# Antibody Fv designs against Cas2

The target is the CRISPR-associated endonuclease Cas2 from Burkholderiales. The site spans a glutamate-rich helix, neighboring strands and several loops.

Target sequence: MALYFLSYDVRKANNYEELYSELEKFKAVNVLESVWSFERNHTTAAELREHFKRFVKPNDGMLVIKATEWASQSLDGKPPTPASWA

Starting Fv: VH: QVQLQESGPGLVKPSETLSLTCTVSGGSLRSSYPSWIRQPPGKGLEWIGYIFRRRNRNYNPSLKSRVTISVDTAKNQFSLNLNSVTAADTAVYYCARRSLSYSDSSGEYYREVVWGQGTPVTVSS VL: DIVMTQSPLSLPVTPGEPASMSCRSSQSDSDPLAPELLDWYLQKPGQSPQLLIYLVSDRASGVSDRFSGSGSGTNFTLKISRVEAEDVGVYYCMQRKKGRRTFGPGTKVDIK

The two are predicted to dock like this:
């Protein structure tokens, strides 16, 4: 399992329910207002970005990061911790 | 432990507005779906709506024209306003919170959904 | 609007025996990469509902392994491997697609 962060820039409409529903299917944690984190095997940041871009508008910003380390202050939700990081 | 408690009047006159508040203790309203659900007497559960962050409100289409859900993060509370009530709005009203932050000391992933005890509301003249 | 149906609406059970109930949605999730957003709740007599199963088959924290969920597309099943007296109540399925939440009508489980 690898750890990914997905961040987006909410620029237009108030309706991102399709994006949120898809992230919930990935068991994603809402870490900060526009930052989500999840674990996934056998994929890449590019593949995940290609997958998730279908749930936002073309002018929305989106960034997917495969993490090797993270640090935080005052998160709204804690990222999942991959078992391989132990 | 996260706990939710509904508060508000138990009797509302037809055509008036039903106003309920849910107070959350032991957890944050951030990274969650504060939600309202109701159950008419002897009937099943009916989802009313939720709010996610300040931008995303989703309401049951059959109620959408009459419903407003709001959040007060400073008080760790969220509210339901249902306008123009009729006898058909008589029900037990539940608040609920679906967490989008996970904690699993065993290393297993899970989601937490906590419901209030429910508050009965009667719409009657 | 998505419509959820459940069968049977009433399910008499005998303690120690298995039980099974089904849930059908009018729309399916066409994404093969992730499980469906379908949950199961139990409402015991006089209590608030409680989450049993989420994402079709994942048990919520503290839920007995006697409960299992399965299904795909539009058809989903909840099974109890051995019914206990504490399992009495109404079982609701709920879909969580596209920001909407729709409950089924419930399956009422009673001891015979």
């Amino acid at each position: 399992m690898a750890l990914y962060f997905l961040s987006y820039d909410v620029r237009k409409a108030n309706n991102y329910e399709e994006l949120y529903s898809e992230l919930e299917k990935f068991k994603a944690v809402n870490v900060l207002e526009s930052v989500w984190s999840f674990e996934r095997n056998h994929t890449t940041a590019a593949e995940l970005r290609e997958h998730f871009k279908r749930f936002v508008k073309p002018n929305d910003g989106m960034l997917v990061i495969k993490a090797t380390e993270w640090a935080s202050q005052s998160l709204d939700g804690k990222p999942p911790t991959p078992a391989s990081w132990a | 432990q996260v706990q939710l408690q509904e508060s508000g009047p138990g009797l509302v006159k037809p055509s008036e507005t039903l106003s309920l508040t849910c107070t959350v203790s032991g957890g944050s309203l951030r990274s969650s779906y504060p939600s309202w659900i109701r159950q008419p007497p002897g009937k099943g559960l009916e989802w009313i709506g939720y709010i996610f962050r300040r931008r995303n409100r989703n309401y049951n289409p059959s109620l959408k024209s009459r419903v407003t859900i709001s959040v007060d993060t400073a008080k760790n509370q969220f509210s339901l306003n249902l306008n123009s009530v009729t006898a058909a709005d008589t029900a037990v009203y539940y608040c609920a919170r679906r967490s989008l932050s996970y904690s699993d000391s065993s290393g297993e992933y899970y989601r937490e959904v906590v419901w209030g005890q429910g508050t009965p509301v009667t719409v009657s003249s | 609007d998505i419509v959820m149906t459940q069968s049977p609406l009433s399910l008499p059970v005998t303690p120690g025996e298995p039980a099974s109930m089904s849930c059908r949605s009018s729309q399916s999730d066409s994404d093969p990469l992730a499980p469906e957003l379908l949950d199961w709740y139990l409402q015991k007599p006089g209590q608030s509902p409680q989450l049993l199963i989420y994402l079709v088959s994942d048990r919520a924290s503290g839920v007995s392994d006697r409960f299992s969920g399965s299904g795909s597309g539009t058809n989903f099943t909840l099974k109890i491997s051995r019914v206990e007296a504490e399992d009495v109540g109404v079982y609701y399925c709920m879909q969580r697609k596209k920001g909407r939440r729709t409950f089924g009508p419930g399956t009422k489980v009673d001891i015979k």

Structures and outcomes here are all computed, and nothing was measured. Numbering is sequential along each chain, and residues not marked VH or VL belong to the target. Each design is built on and compared with the reference, the best design so far, initially the starting Fv.

## 1. VL R96N

The predicted effect of VL R96N is positive. This CDR-L3 position trades a salt bridge with Glu24 for a hydrogen bond to Ser21, while VH Asp104 gains a salt bridge with Lys78. VH Arg98 already pairs with Glu24, so the VL arginine may be redundant. This design becomes the reference.

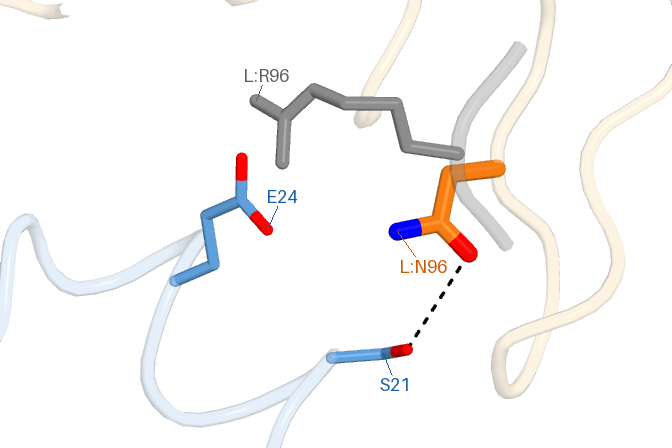
VL R96N is shown near Ser21 and Glu24, with the old side chain gray, the new one orange and target residues blue. In every panel, a dashed line is a polar contact in that particular model; only those that persist from model to model count as bonds in the text.

## 2. VH R98N, S101K; VL D31N

With VH R98N, VH S101K and VL D31N, the design scores below the reference. VL Asn31 gains a hydrogen bond to Glu22, and VH position 101 still only grazes Val29. Neutral VH Asn98 loses the CDR-H3 salt bridge to Glu24, a plausible cost.

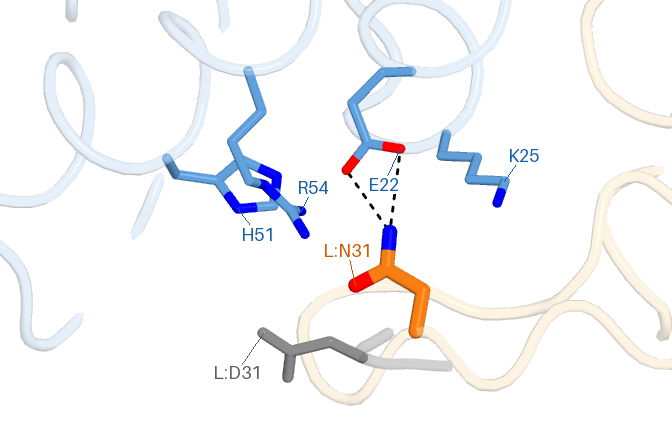
VL D31N is shown with Glu22, Lys25, His51 and Arg54.

## 3. VH F52W, S101N; VL L33Q, K98N

Together, VH F52W, VH S101N, VL L33Q and VL K98N are predicted to be harmful. In CDR-H2, VH Trp52 keeps the phenylalanine's packing against Tyr20, Asn30 and Trp36. VL Gln33 loses a backbone hydrogen bond to Arg40, but otherwise the contacts explain little.

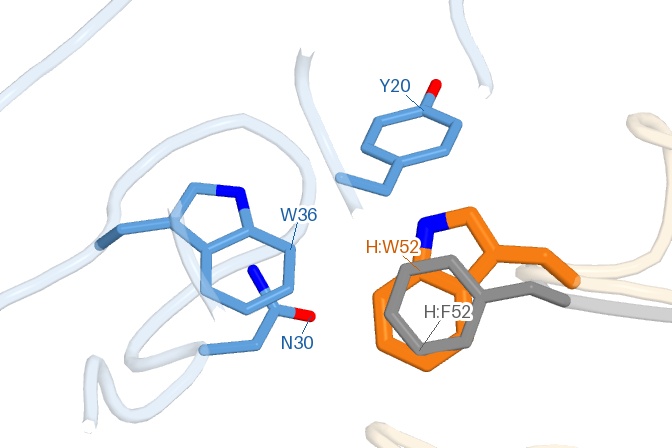
VH F52W is shown with Tyr20, Asn30 and Trp36.

## 4. VH F52L, N56D, L100F; VL L33Q

Combining VH F52L, N56D and L100F with VL L33Q is predicted to be harmless. The smaller VH Leu52 packs only against Tyr20, VH Asp56 preserves the hydrogen bond to Tyr20, and VH Phe100 still rests on Glu24. The Arg40 bond disappears again, so its loss can be tolerated. The reference stands.

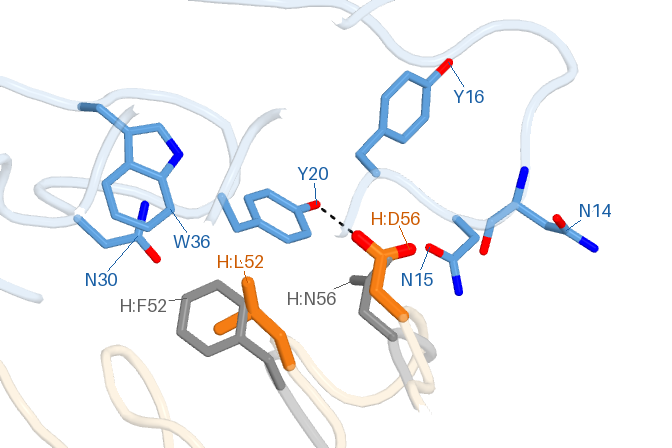
VH N56D and F52L are shown with Asn14, Asn15, Tyr16, Tyr20, Asn30 and Trp36.

## 5. VH R98K, L100V; VL G99F

VH R98K, VH L100V and VL G99F score about level with the reference, which is retained. VH Lys98 keeps the Glu24 salt bridge, suggesting that either cation can serve. VH Val100 packs against Val29 instead of Glu24, and VL Phe99 exchanges a backbone bond to Ser21 for packing against Asn15, Glu17 and Glu18.

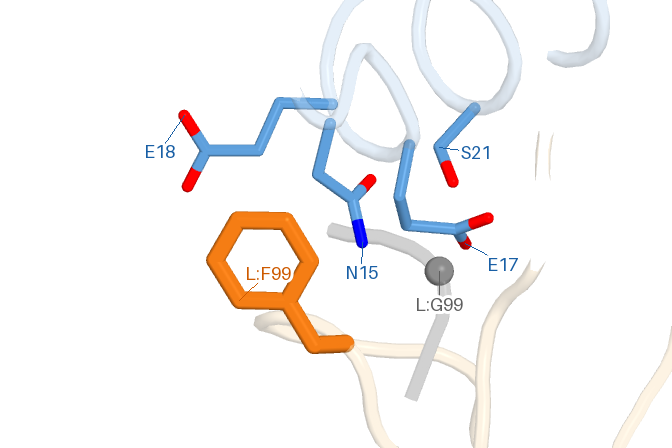
VL G99F is shown with Asn15, Glu17, Glu18 and Ser21.

## 6. VH Y33W, F52H, L100R

For VH Y33W, F52H and L100R, the predicted effect is negative. VH Trp33 packs against Tyr20 and Trp36, VH His52 bonds to Asn30 but leaves Trp36, and VH Arg100 adds a salt bridge to Glu24. These apparent gains do not explain the decline, though burying another charge could be costly.

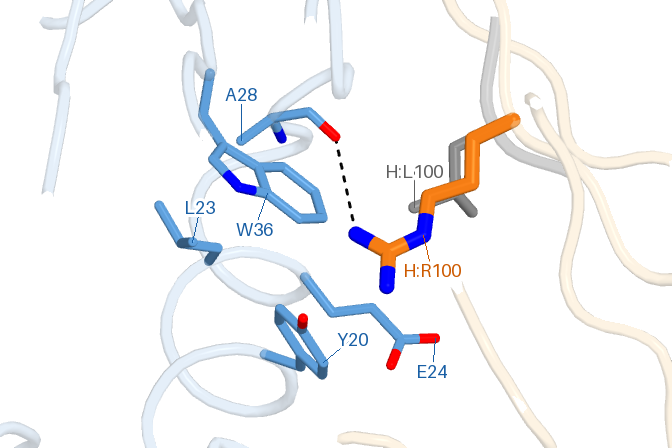
VH L100R is shown with Tyr20, Leu23, Glu24, Ala28 and Trp36.

## 7. VH R98S

On its own, VH R98S scores far below the reference. The short, neutral serine loses the Glu24 salt bridge and makes no stable contact in its place. Alongside the asparagine and lysine variants, this points to a need for a long, positive side chain here.

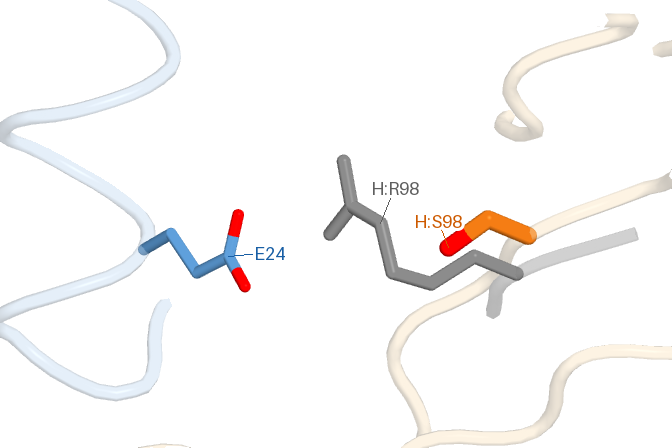
VH R98S is shown with Glu24.

## 8. VH L100V, Y102W; VL N96Y

The predicted effect of VH L100V, VH Y102W and VL N96Y is neutral, and none is kept. VH Val100 adds Trp36 packing and a backbone bond to Asn30. VH Trp102 leaves Lys27, Val29 and Pro80 for Lys78, while VL Tyr96 swaps the Ser21 bond for packing against Glu24. Gains and losses may cancel.

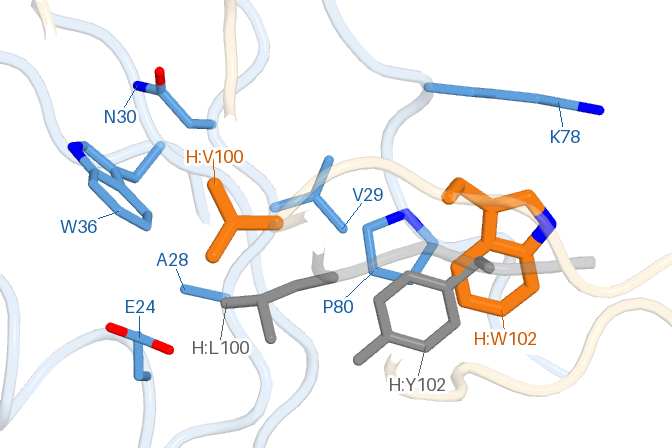
VH L100V and Y102W are shown with Glu24, Ala28, Val29, Asn30, Trp36, Lys78 and Pro80.

## 9. VH R53Y, N58Y; VL K98R, G99Y

A design carrying VH R53Y, VH N58Y, VL K98R and VL G99Y scores below the reference. VH Tyr58 and VL Tyr99 engage Glu17, and VL Arg98 pairs with Glu18. However, VH Tyr53 gives up the arginine's contacts with Asn30, Glu33 and Asp76, perhaps because a rigid ring fits this polar patch poorly.

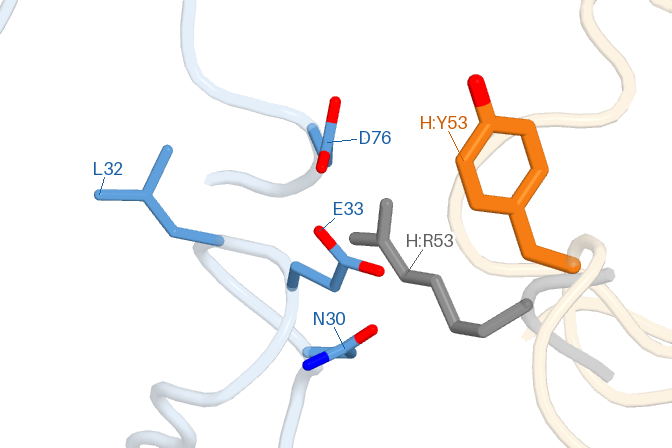
VH R53Y is shown with Asn30, Leu32, Glu33 and Asp76.

## 10. VL A34L

VL A34L is predicted to be helpful and enters the reference. In CDR-L1, alanine packs only against Lys25, whereas leucine also reaches Phe26. The larger side chain probably covers more nonpolar surface at the helix end.

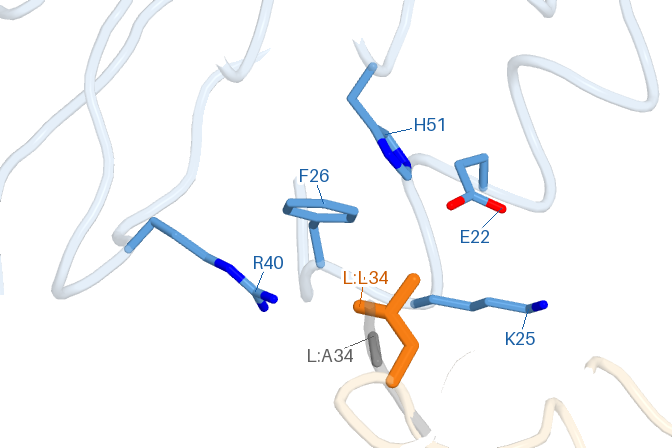
VL A34L is shown with Glu22, Lys25, Phe26, Arg40 and His51.

## 11. VH R53N, L100N, G107N, Y109F

VH R53N, L100N, G107N and Y109F together score above the reference and are carried forward. VH Asn53 loses the Asp76 salt bridge but keeps the Asn30 bond and gains one to the Glu33 backbone. Where glycine had no stable contact, VH Asn107 bonds to Lys78 and the Thr81 backbone. VH Asn100 makes only glancing contacts, and VH Phe109 stays on Lys27. The new hydrogen bonds may contribute, but no change is isolated.

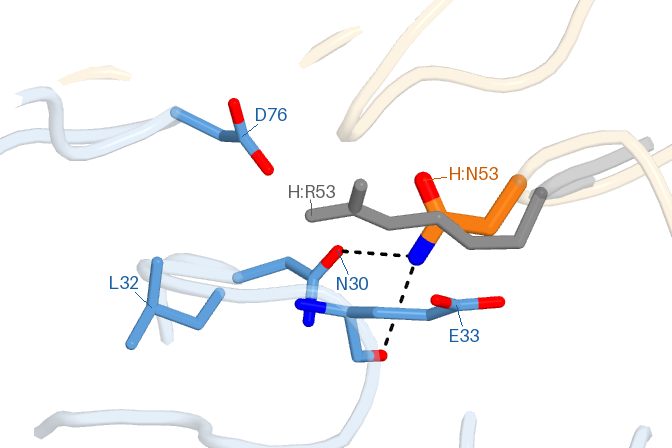
VH R53N is shown with Asn30, Leu32, Glu33 and Asp76.

## 12. VH S31A; VL D31R, P35A

The combination of VH S31A, VL D31R and VL P35A has a negative predicted effect. In CDR-H1, VH Ala31 keeps its packing but loses the serine's hydrogen bonds to Asn30. VL Arg31 finds no partner, and VL Ala35, like the proline, only brushes Lys25. The cause remains unresolved.

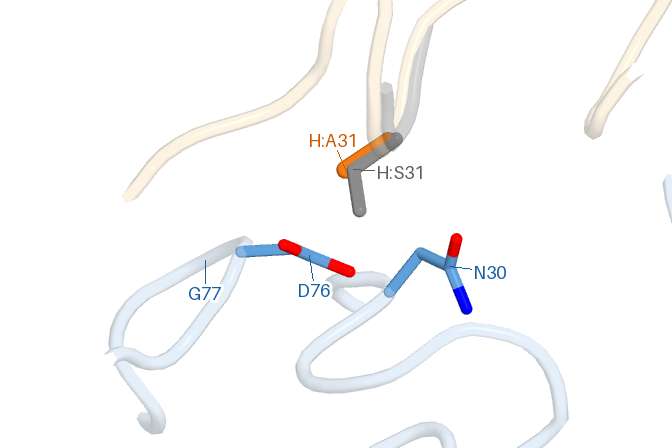
VH S31A is shown with Asn30, Asp76 and Gly77.

## 13. VH R98H, F109I; VL L55Y, D58E

Introducing VH R98H, VH F109I, VL L55Y and VL D58E is predicted to be harmful. VH Ile109 and VL Tyr55 keep packing against Lys27, and the tyrosine bonds to the Glu24 backbone. VL Glu58 loses the Lys27 salt bridge, and VH His98, probably uncharged, loses the one to Glu24. The latter loss echoes design 7.

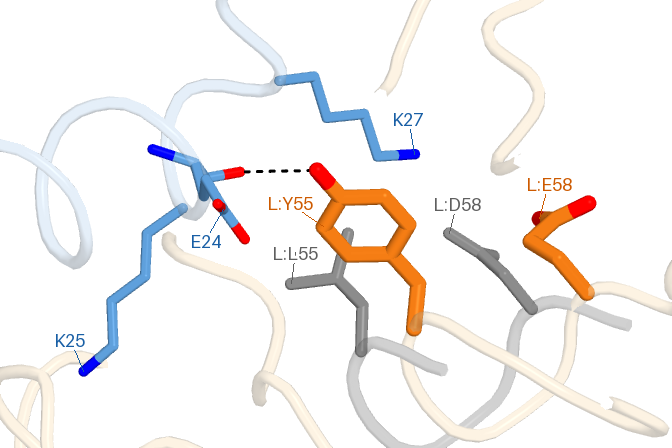
VL L55Y and D58E are shown with Glu24, Lys25 and Lys27.

## 14. VH R57T; VL L33G, P35A

VH R57T, VL L33G and VL P35A have a positive predicted effect and form the new reference. VH Thr57 only skims Asn15, while VL Gly33 makes a backbone bond to Arg40. VL Ala35 now packs against Lys25 and bonds to its backbone, using an amide hydrogen that proline lacks. Alanine made no such bond in design 12, so the nearby glycine may help CDR-L1 settle.

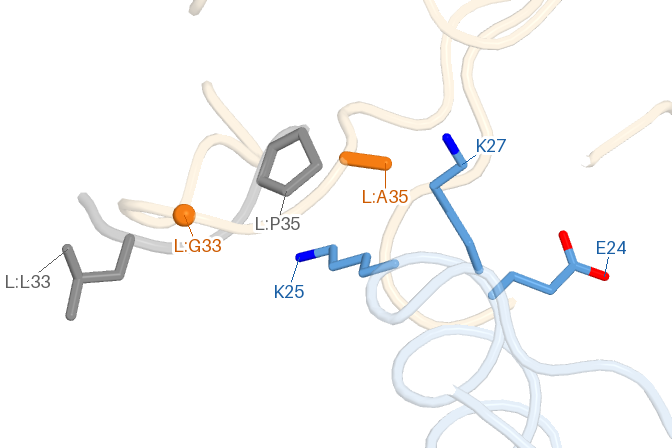
VL P35A and L33G are shown with Glu24, Lys25 and Lys27.

## 15. VH S31A

VH S31A alone is predicted to be harmless but brings no gain, so the reference stands. Alanine loses the Asn30 hydrogen bonds while still packing against Asn30 and Asp76. Those bonds appear dispensable, casting suspicion for design 12 on VL D31R, although the backgrounds differ.

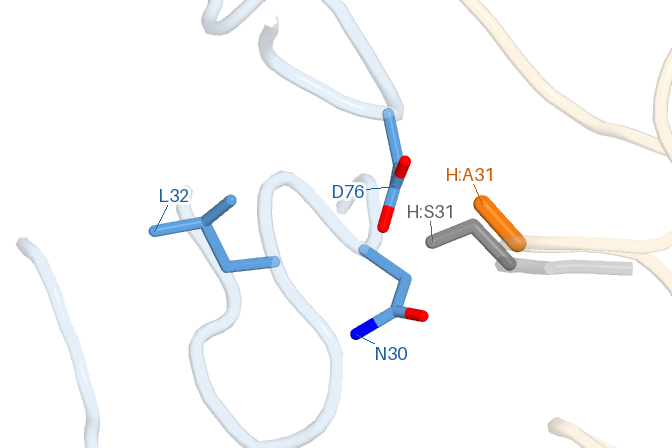
VH S31A is shown with Asn30, Leu32 and Asp76.

## What the predictions favor

Design 14 is the best overall, scoring far above the start with a confidently predicted interface. It carries VH R53N, R57T, L100N, G107N and Y109F, and VL L33G, A34L, P35A and R96N.

Final Fv: VH: QVQLQESGPGLVKPSETLSLTCTVSGGSLRSSYPSWIRQPPGKGLEWIGYIFNRRNTNYNPSLKSRVTISVDTAKNQFSLNLNSVTAADTAVYYCARRSNSYSDSSNEFYREVVWGQGTPVTVSS VL: DIVMTQSPLSLPVTPGEPASMSCRSSQSDSDPGLAELLDWYLQKPGQSPQLLIYLVSDRASGVSDRFSGSGSGTNFTLKISRVEAEDVGVYYCMQNKKGRRTFGPGTKVDIK

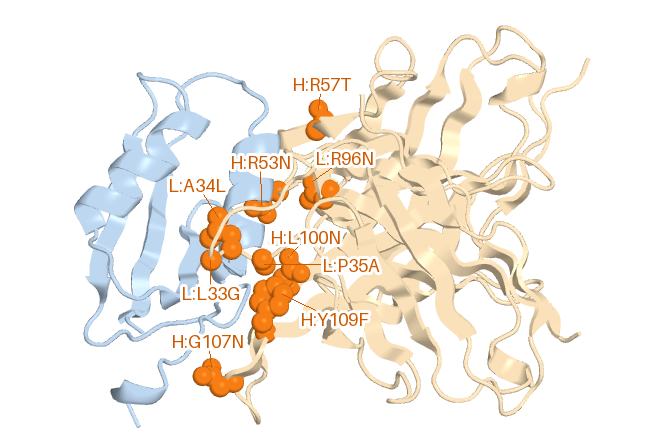
The final complex is shown with the target pale blue, the binder pale orange and side chains that differ from the start as orange spheres.

The predictions most clearly favor a long cation at VH position 98 facing Glu24, leucine at VL position 34 against Lys25 and Phe26, and asparagine over arginine at VL position 96. Grouped changes also support asparagines at VH positions 53 and 107, bonding to Asn30 and Glu33 and to Lys78 and Thr81, respectively. Small residues at VL positions 33 and 35 appear to suit backbone bonding to Arg40 and Lys25. Aromatic packing persists from VH Phe52 onto Tyr20 and Trp36, and from VH Tyr102 onto Val29 and Pro80.

Above all, the predictions disfavor losing the charge at VH position 98. Less certainly, they argue against tyrosine at VH position 53 and arginine at VH position 100 or VL position 31.